# Shaping a nanobody against Hfq

A tyrosine sits on a loop of Hfq, a bacterial RNA-binding protein, beside strands bearing phenylalanine and leucine. What should a nanobody offer such a surface?

Target sequence: MQDPFLNTLRREKVPVTVFLVNGIKLQGVITSFDNYCLLLKNSVTQLVFKHAISTVMPSRNIHTGDEHHRDERPAPRSESSAPKDKE

Starting nanobody: QVQLVESGGGLVQAGGSLRLSCAASGRTVSSFDIGWFRQAPGKERESVAAIEAIGGTTHYADSVKGRFTISRDNSKNTVYLQMNSLKPEDTAVYYCAAVDPYYTYGGILLNYWGQGTQVTVSS

Computed backbone of the complex, before any changes:
Amino acid sequence: MQDPFLNTLRREKVPVTVFLVNGIKLQGVITSFDNYCLLLKNSVTQLVFKHAISTVMPSRNIHTGDEHHRDERPAPRSESSAPKDKE
Amino acid sequence: QVQLVESGGGLVQAGGSLRLSCAASGRTVSSFDIGWFRQAPGKERESVAAIEAIGGTTHYADSVKGRFTISRDNSKNTVYLQMNSLKPEDTAVYYCAAVDPYYTYGGILLNYWGQGTQVTVSS
Repeated sequence: MQDPFLNTLRREKVPVTVFLVNGIKLQGVITSFDNYCLLLKNSVTQLVFKHAISTVMPSRNIHTGDEHHRDERPAPRSESSAPKDKE
Repeated sequence: QVQLVESGGGLVQAGGSLRLSCAASGRTVSSFDIGWFRQAPGKERESVAAIEAIGGTTHYADSVKGRFTISRDNSKNTVYLQMNSLKPEDTAVYYCAAVDPYYTYGGILLNYWGQGTQVTVSS
């Protein structure tokens, strides 16, 4: 399943700061991502591997997806109205 | 500073195999994360496979798992993509990319891309 946090940042073109594990900061908009890397665009597009990322910090608050679909995922979802992704 | 040259592309029938090579020159890329990406006409470039410098961990797109294998030969400064059981939807230009996970001072992002090699899979 696609990461809903990253998908929201990409879809809404939210400017982010990507902190690398070595302390370097990159800024831009996430244009694409998968399970192990992302593309970050400012004046250029940069490939960033997720294992090198410490934190992705949005420039503003975002609302990550809630369940508006009723595909009856009976067991695995939390029934609480607020438990977004915890990881 | 680093130059990446892909080779091994070509035309192959569905079910066949190809082995792509990404030869690096200019400096050793043994400490780089390296990946293969592909782009079909009218589509966005997508990741295919990657191999991390530390630990040699490999990653694959779901669409290629079990069919493609990435490997690295540091003695030859080369990364390979073995592509088996090829399908027409694998048709694309394949690119290798190398990323230095340790960014040098001066703001230079050490993000290197090859020029690509065409893979065409006929049905």

All structures and changes in binding here are computed predictions, unconfirmed by measurement. Numbering is sequential along each chain, not an antibody scheme.

Initially, the binder's Ala50 and His59 lie against the target's Tyr36, its Asp33 hydrogen-bonds to the target's His51, and its Val99 rests on the target's Leu47 and Phe49. Substitutions are always in the binder, and each mutant is compared with the parent sequence, the best design so far.

## 1. E52N and N111K

Is E52N with N111K an upgrade?

Result: No, a predicted downgrade.

In the parent, Glu52 in CDR2 touches the target's His51, while Asn111 in CDR3 hydrogen-bonds to the backbone of the target's Leu47. Lysine may be too long to preserve that bond, but the mutant cannot be placed reliably, and either substitution could be responsible.

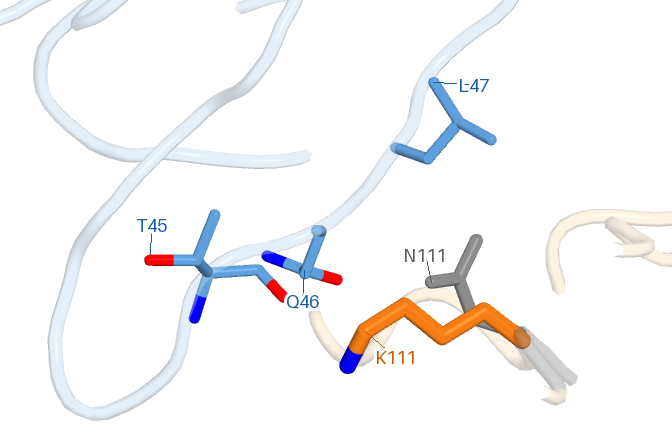
N111K near the target's Thr45, Gln46 and Leu47, overlaid on the earlier pose, with the old side chain gray, the new one orange and target residues blue. These views use one predicted model apiece and draw its polar contacts as dashes; some don't hold up in repeat predictions, and the text doesn't count them.

## 2. Y103L and N111Y

Does Y103L with N111Y weaken or strengthen the association?

Result: It is predicted to weaken it.

Tyr103 in CDR3 only grazes the target's Asn22 and Ile24, whereas Asn111 holds a hydrogen bond. A bulky ring may fit poorly so near the target's backbone, though no dependable pose emerges to show this.

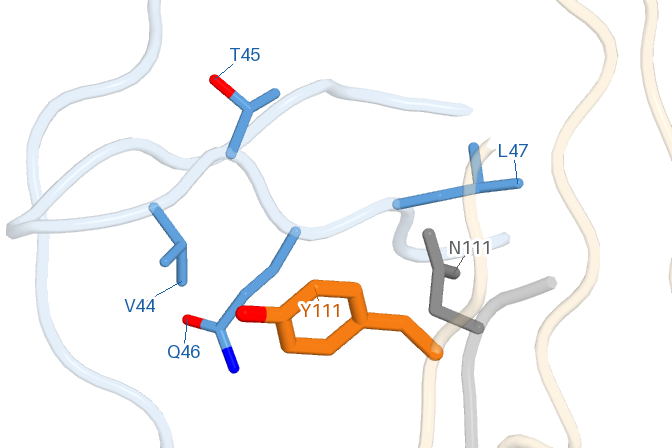
N111Y beside the target's Val44, Thr45, Gln46 and Leu47.

## 3. G107S and N111S

If the binder carried G107S and N111S, would binding get stronger?

Result: Yes, it is expected to, and this mutant becomes the parent sequence.

Ser111 keeps asparagine's backbone bond and packing with the target's Leu47, and adds contact with Gln46. Ser107 brushes the target's Ile24, where glycine had no steady partner. In the framework, Arg45 and Trp113 now meet the target's Leu39, and Trp113 bonds to the backbone of the target's Thr45. The shorter serine at 111 may let the surfaces settle closer, although the two substitutions are not tested apart.

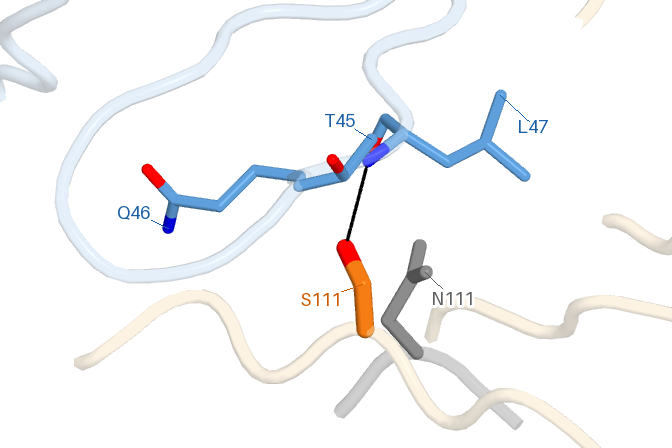
N111S beside the target's Thr45, Gln46 and Leu47.

## 4. Y103D, L109I and S111P

Do Y103D, L109I and S111P strengthen binding?

Result: No, predicted binding gets weaker.

In this parent, Tyr103 lies against the target's Leu20 and Ile24, and Leu109 against Leu20 and Leu26. Aspartate would bring charge to that greasy patch, and proline lacks the hydroxyl of Ser111. Both are plausible costs, but the mutant's position is uncertain.

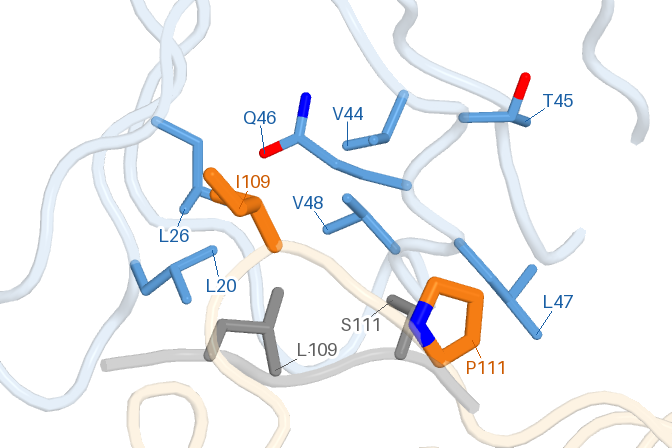
S111P and L109I with the target's Leu20, Leu26 and Val44 through Val48.

## 5. T57D, L109I and S111P

How does T57D with L109I and S111P compare with the parent sequence?

Result: It probably underperforms the parent.

Thr57 in CDR2 has no lasting target contact, and again no trustworthy complex emerges. With Tyr103 intact this time, suspicion falls on the shared pair: isoleucine branches closer to the backbone than leucine, and proline both restricts the loop and cannot donate a hydrogen bond.

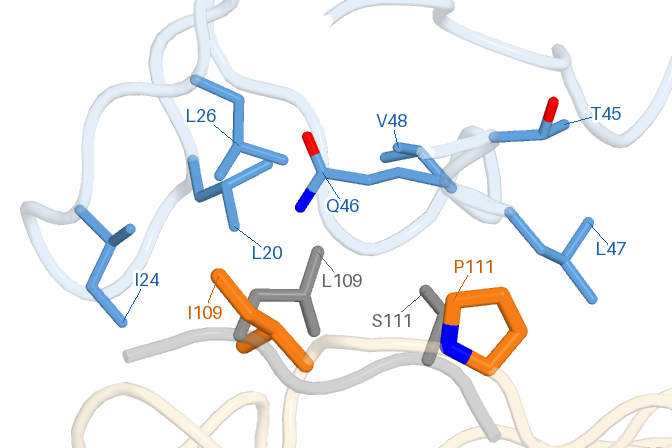
L109I and S111P with the target's Leu20, Ile24, Leu26 and Thr45 through Val48.

## 6. A50L and E52M

Is A50L with E52M positive, negative or null for affinity?

Result: Strongly positive, by prediction. Both substitutions join the parent sequence.

Ala50 in this parent reaches only the target's Phe49, while Leu50 spans Tyr36, Cys37 and Phe49. Position 52 trades glutamate's contact with the target's His51 for methionine's with Phe49. The binder's His59 also gains a hydrogen bond to the target's Tyr36, although Ser111 loses its packing on Gln46. Covering the aromatic patch with nonpolar side chains likely explains the pair's gain.

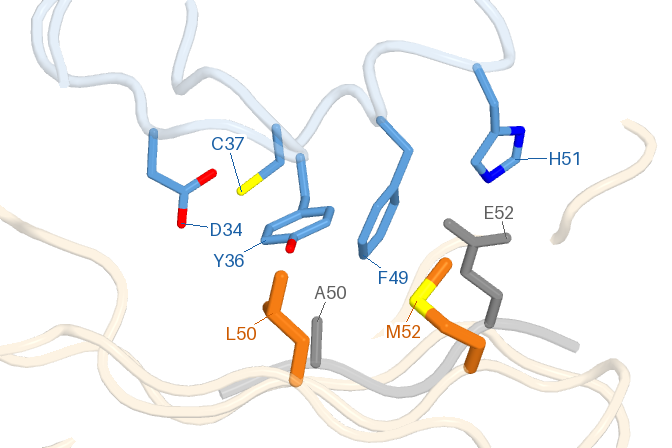
A50L and E52M among the target's Asp34, Tyr36, Cys37, Phe49 and His51.

## 7. L50A, M52N and Y103D

Is the combination of L50A, M52N and Y103D an upgrade?

Result: No, a computed downgrade.

Ala50 retains the target's Tyr36 and Phe49 but loses Cys37. Asn52 merely skims Phe49 and His51, and Asp103 gives up tyrosine's faint contact with the target's Asn22 and Ile24. Thinner coverage of the aromatic patch is a reasonable explanation, though the new charge may contribute.

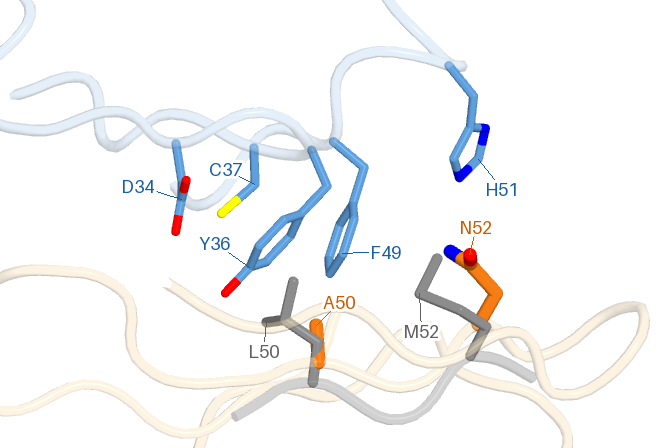
L50A and M52N among the target's Asp34, Tyr36, Cys37, Phe49 and His51.

## 8. A97L and L110F

Does A97L with L110F weaken or strengthen the association?

Result: It weakens it greatly in the prediction.

These CDR3 residues make only light contact in the parent, Ala97 with the target's Leu47 and Leu110 with Gln46. Does light contact mean spare room? Not necessarily: the larger side chains may crowd the interface or the loop itself, though the model offers no firm arrangement to inspect.

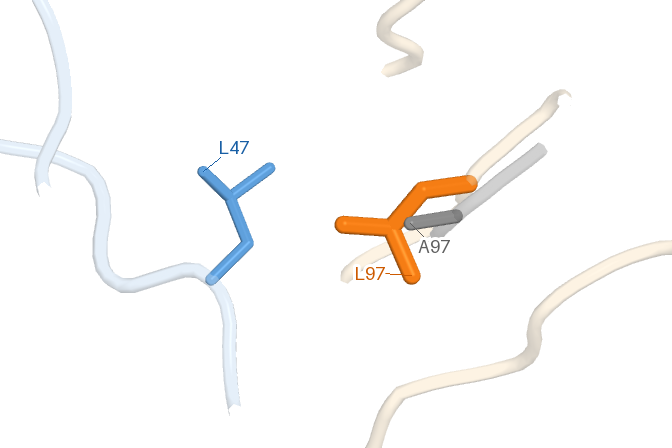
A97L beside the target's Leu47.

## 9. V99I, Y102N and L109V

With V99I, Y102N and L109V, would binding get stronger?

Result: No, it is expected to weaken sharply.

Val99 sits against the target's Leu47 and Phe49, where even an extra methylene might be awkward. Tyr102 has no steady partner in this parent, and Leu109 just brushes the target's Gln46. The mutant's placement is unresolved, so crowding cannot be told from a reshaped CDR3.

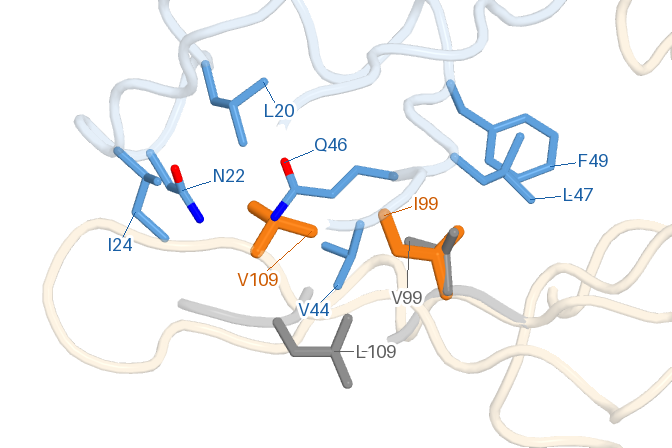
L109V and V99I overlaid on the earlier pose, with target residues including Leu20, Gln46, Leu47 and Phe49.

## 10. D33E, A97G and L110Q

Do D33E, A97G and L110Q strengthen binding?

Result: No, predicted binding stays about the same, and the parent is kept.

Glu33 in CDR1 preserves aspartate's hydrogen bond to the target's His51 and contact with Phe49, and also packs against His51. Gly97 still grazes the target's Leu47. Gln110 drops a marginal contact with the target's Gln46, while Ser111 regains packing there. Keeping a carboxylate at 33 and a small residue at 97 may be why so little changes.

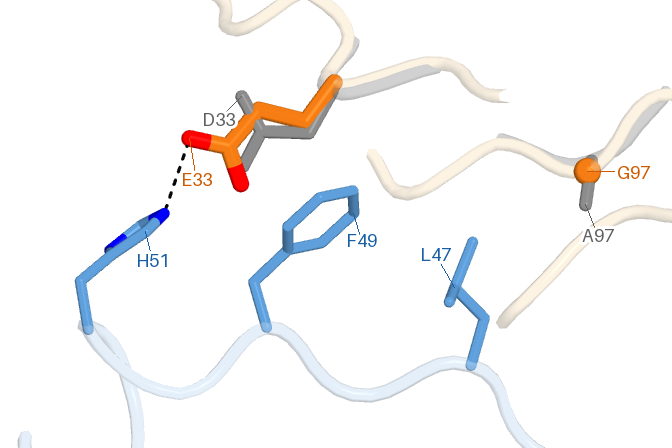
D33E and A97G with the target's Leu47, Phe49 and His51, the old binder overlaid on the new pose.

## 11. L109Y and S111I

How does L109Y with S111I compare with the parent sequence?

Result: It probably underperforms by a wide margin.

Isoleucine replaces the hydroxyl of Ser111, bonded to the target's Leu47 backbone, with branched hydrocarbon. Tyrosine enlarges a residue that only skims the target's Gln46. A lost bond and added bulk could both matter, but no convincing pose is found.

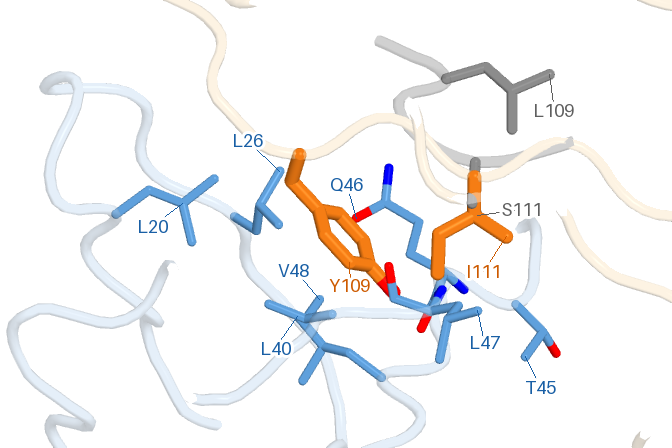
L109Y and S111I overlaid on the earlier pose, with target residues including Leu26, Gln46 and Leu47.

## 12. Y102F and S111R

Is Y102F with S111R positive, negative or null for affinity?

Result: Strongly negative, most likely.

Neither tyrosine nor phenylalanine at 102 holds a steady target contact. Arg111 lies against the target's Gln46 but loses both the packing and the backbone bond with Leu47. This points to position 111, where being polar seems insufficient if the side chain is too long.

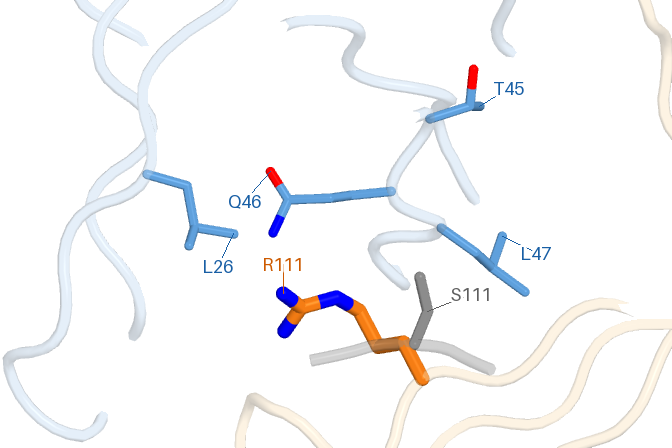
S111R with the target's Leu26, Thr45, Gln46 and Leu47.

## 13. L50M and L109Q

Is L50M with L109Q an upgrade?

Result: No, a large predicted downgrade.

Met50 keeps the target's Phe49 but loses Tyr36 and Cys37, while Gln109 brushes the target's Gln46 much as leucine does. Leucine's branched shape may cover this patch better than methionine's flexible chain, although an effect of glutamine on the loop cannot be excluded.

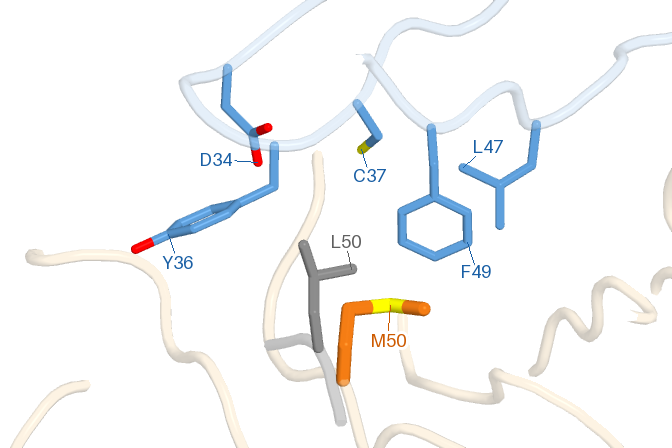
L50M with the target's Asp34, Tyr36, Cys37, Leu47 and Phe49.

## 14. D33F and Y103E

Does D33F with Y103E weaken or strengthen the association?

Result: The computed association is much weaker.

Phenylalanine cannot reproduce the hydrogen bond from Asp33 to the target's His51, and glutamate puts a charge where Tyr103 grazes the target's Asn22 and Ile24. Either might hurt, and the mutant's position is too uncertain to decide.

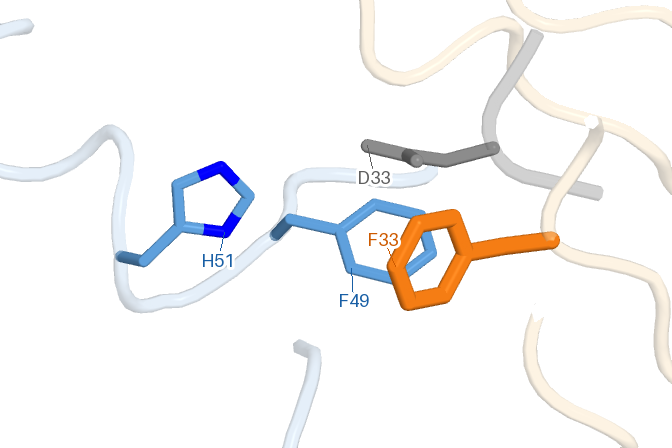
D33F beside the target's Phe49 and His51.

## 15. A97L and Y103F

If the binder carried A97L and Y103F, would binding get stronger?

Result: No, it is predicted to become far weaker.

Y103F removes only a hydroxyl near the target's Asn22 and Ile24, whereas A97L adds bulk beside Leu47. Both mutants carrying Leu97 lack a reliable pose, suggesting limited room there without clearing Phe103.

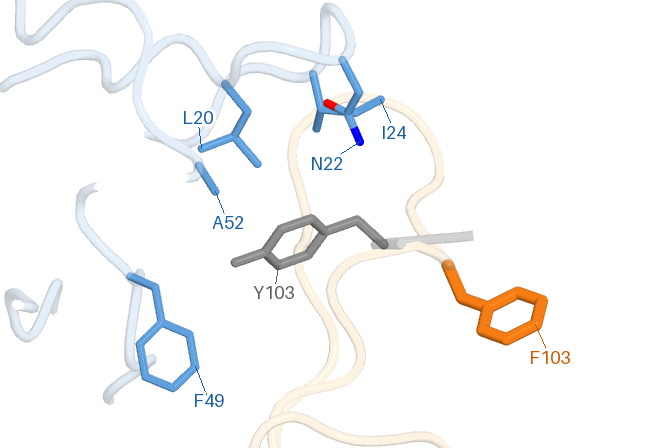
Y103F with the target's Leu20, Asn22, Ile24, Phe49 and Ala52.

## 16. L50R and Y103F

Do L50R and Y103F strengthen binding?

Result: No, modelled binding falls steeply.

Arginine brings a long, charged side chain to where Leu50 covers the target's Tyr36, Cys37 and Phe49, and burying that charge would probably be costly. No credible complex supports this reading, however, and Phe103 recurs as a possible contributor.

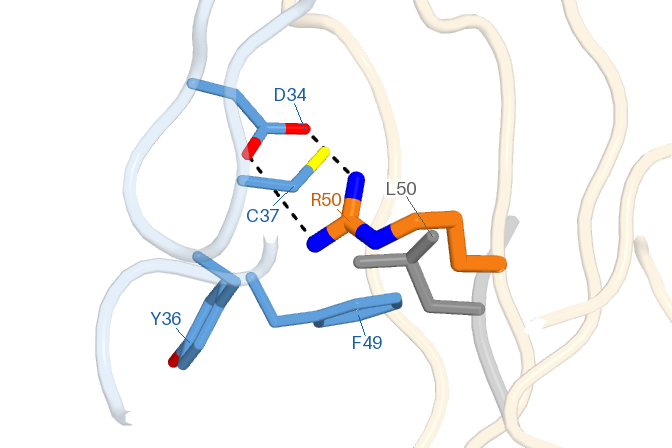
L50R with the target's Asp34, Tyr36, Cys37 and Phe49.

## 17. V29I, I34T and G106A

How does the mutant with V29I, I34T and G106A compare with the parent sequence?

Result: It probably outperforms the parent, and replaces it.

Positions 29 and 34 in CDR1 and 106 in CDR3 make no steady target contact before or after, so contacts do not explain the gain. The substitutions might adjust loop shape or flexibility, but that is conjecture.

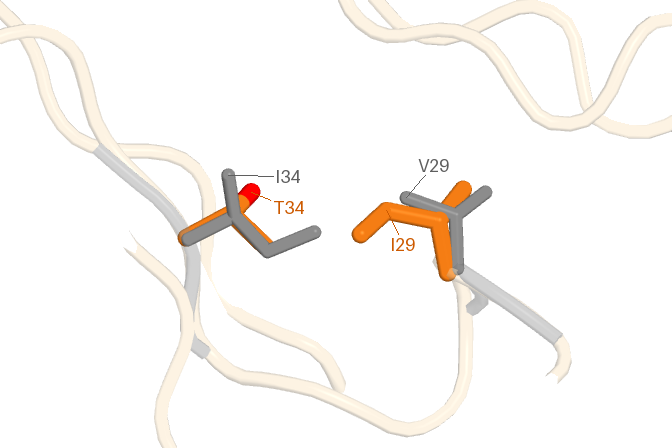
I34T and V29I, with no target residue near enough to draw.

## 18. Y103K and S111G

Is Y103K with S111G positive, negative or null for affinity?

Result: Strongly negative, in the prediction.

Lys103 grazes the target's Asn22 just as tyrosine does. Gly111, with no side chain, loses the backbone bond and packing with the target's Leu47. Smallness alone therefore seems inadequate at 111, although lysine may share the blame.

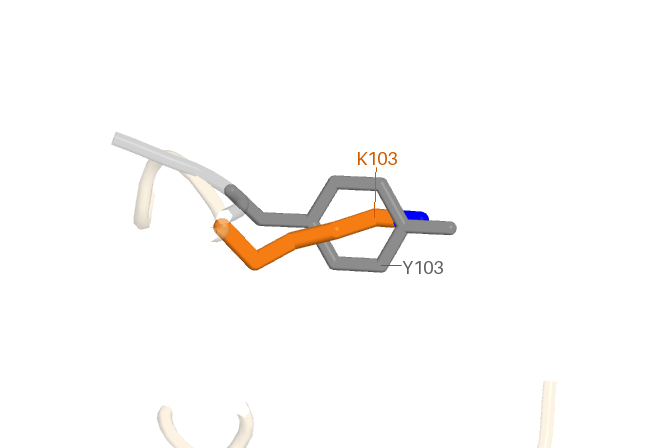
Y103K, with no target residue near enough to draw.

## What this target wants

The best design is mutant 17, carrying V29I, I34T, A50L, E52M, G106A, G107S and N111S. It is predicted to bind far better than the start, with a confidently modelled interface.

Final sequence: QVQLVESGGGLVQAGGSLRLSCAASGRTISSFDTGWFRQAPGKERESVALIMAIGGTTHYADSVKGRFTISRDNSKNTVYLQMNSLKPEDTAVYYCAAVDPYYTYASILLSYWGQGTQVTVSS

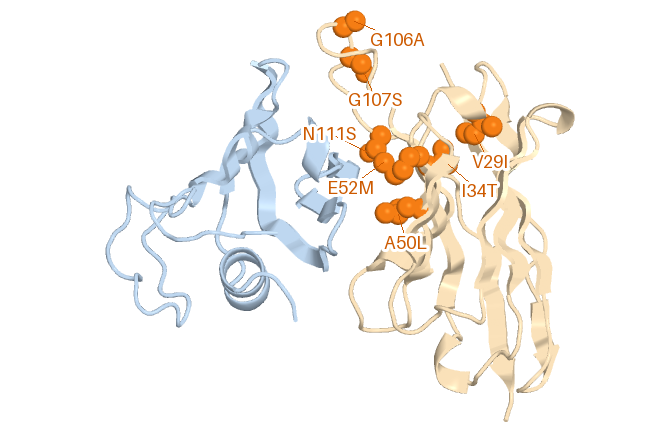
The final complex, target pale blue and binder pale orange, with side chains that differ from the start as orange spheres.

The predictions favor nonpolar cover for the target's Tyr36, Cys37 and Phe49, supplied by the binder's Leu50 and Met52, with Val99 bridging the target's Phe49 and Leu47. They also favor a short polar side chain at 111, best of all serine, bonded to the target's Leu47 backbone, and an acid at 33 for the target's His51.

Around these, the binder's His59 and Ser47 hydrogen-bond to the target's Tyr36 and Asp34, respectively. Its framework Phe37, Arg45 and Trp113 gather around the target's Leu39, and its Leu110 rests on the target's Leu26.

In the binder, the predictions argue against bulk at 97, replacing Leu50, and long, nonpolar or absent side chains at 111. Every mutant altering Tyr103 or Leu109 also fares worse, so these are safer left alone. Since substitutions always come in groups, each single-position preference remains an inference.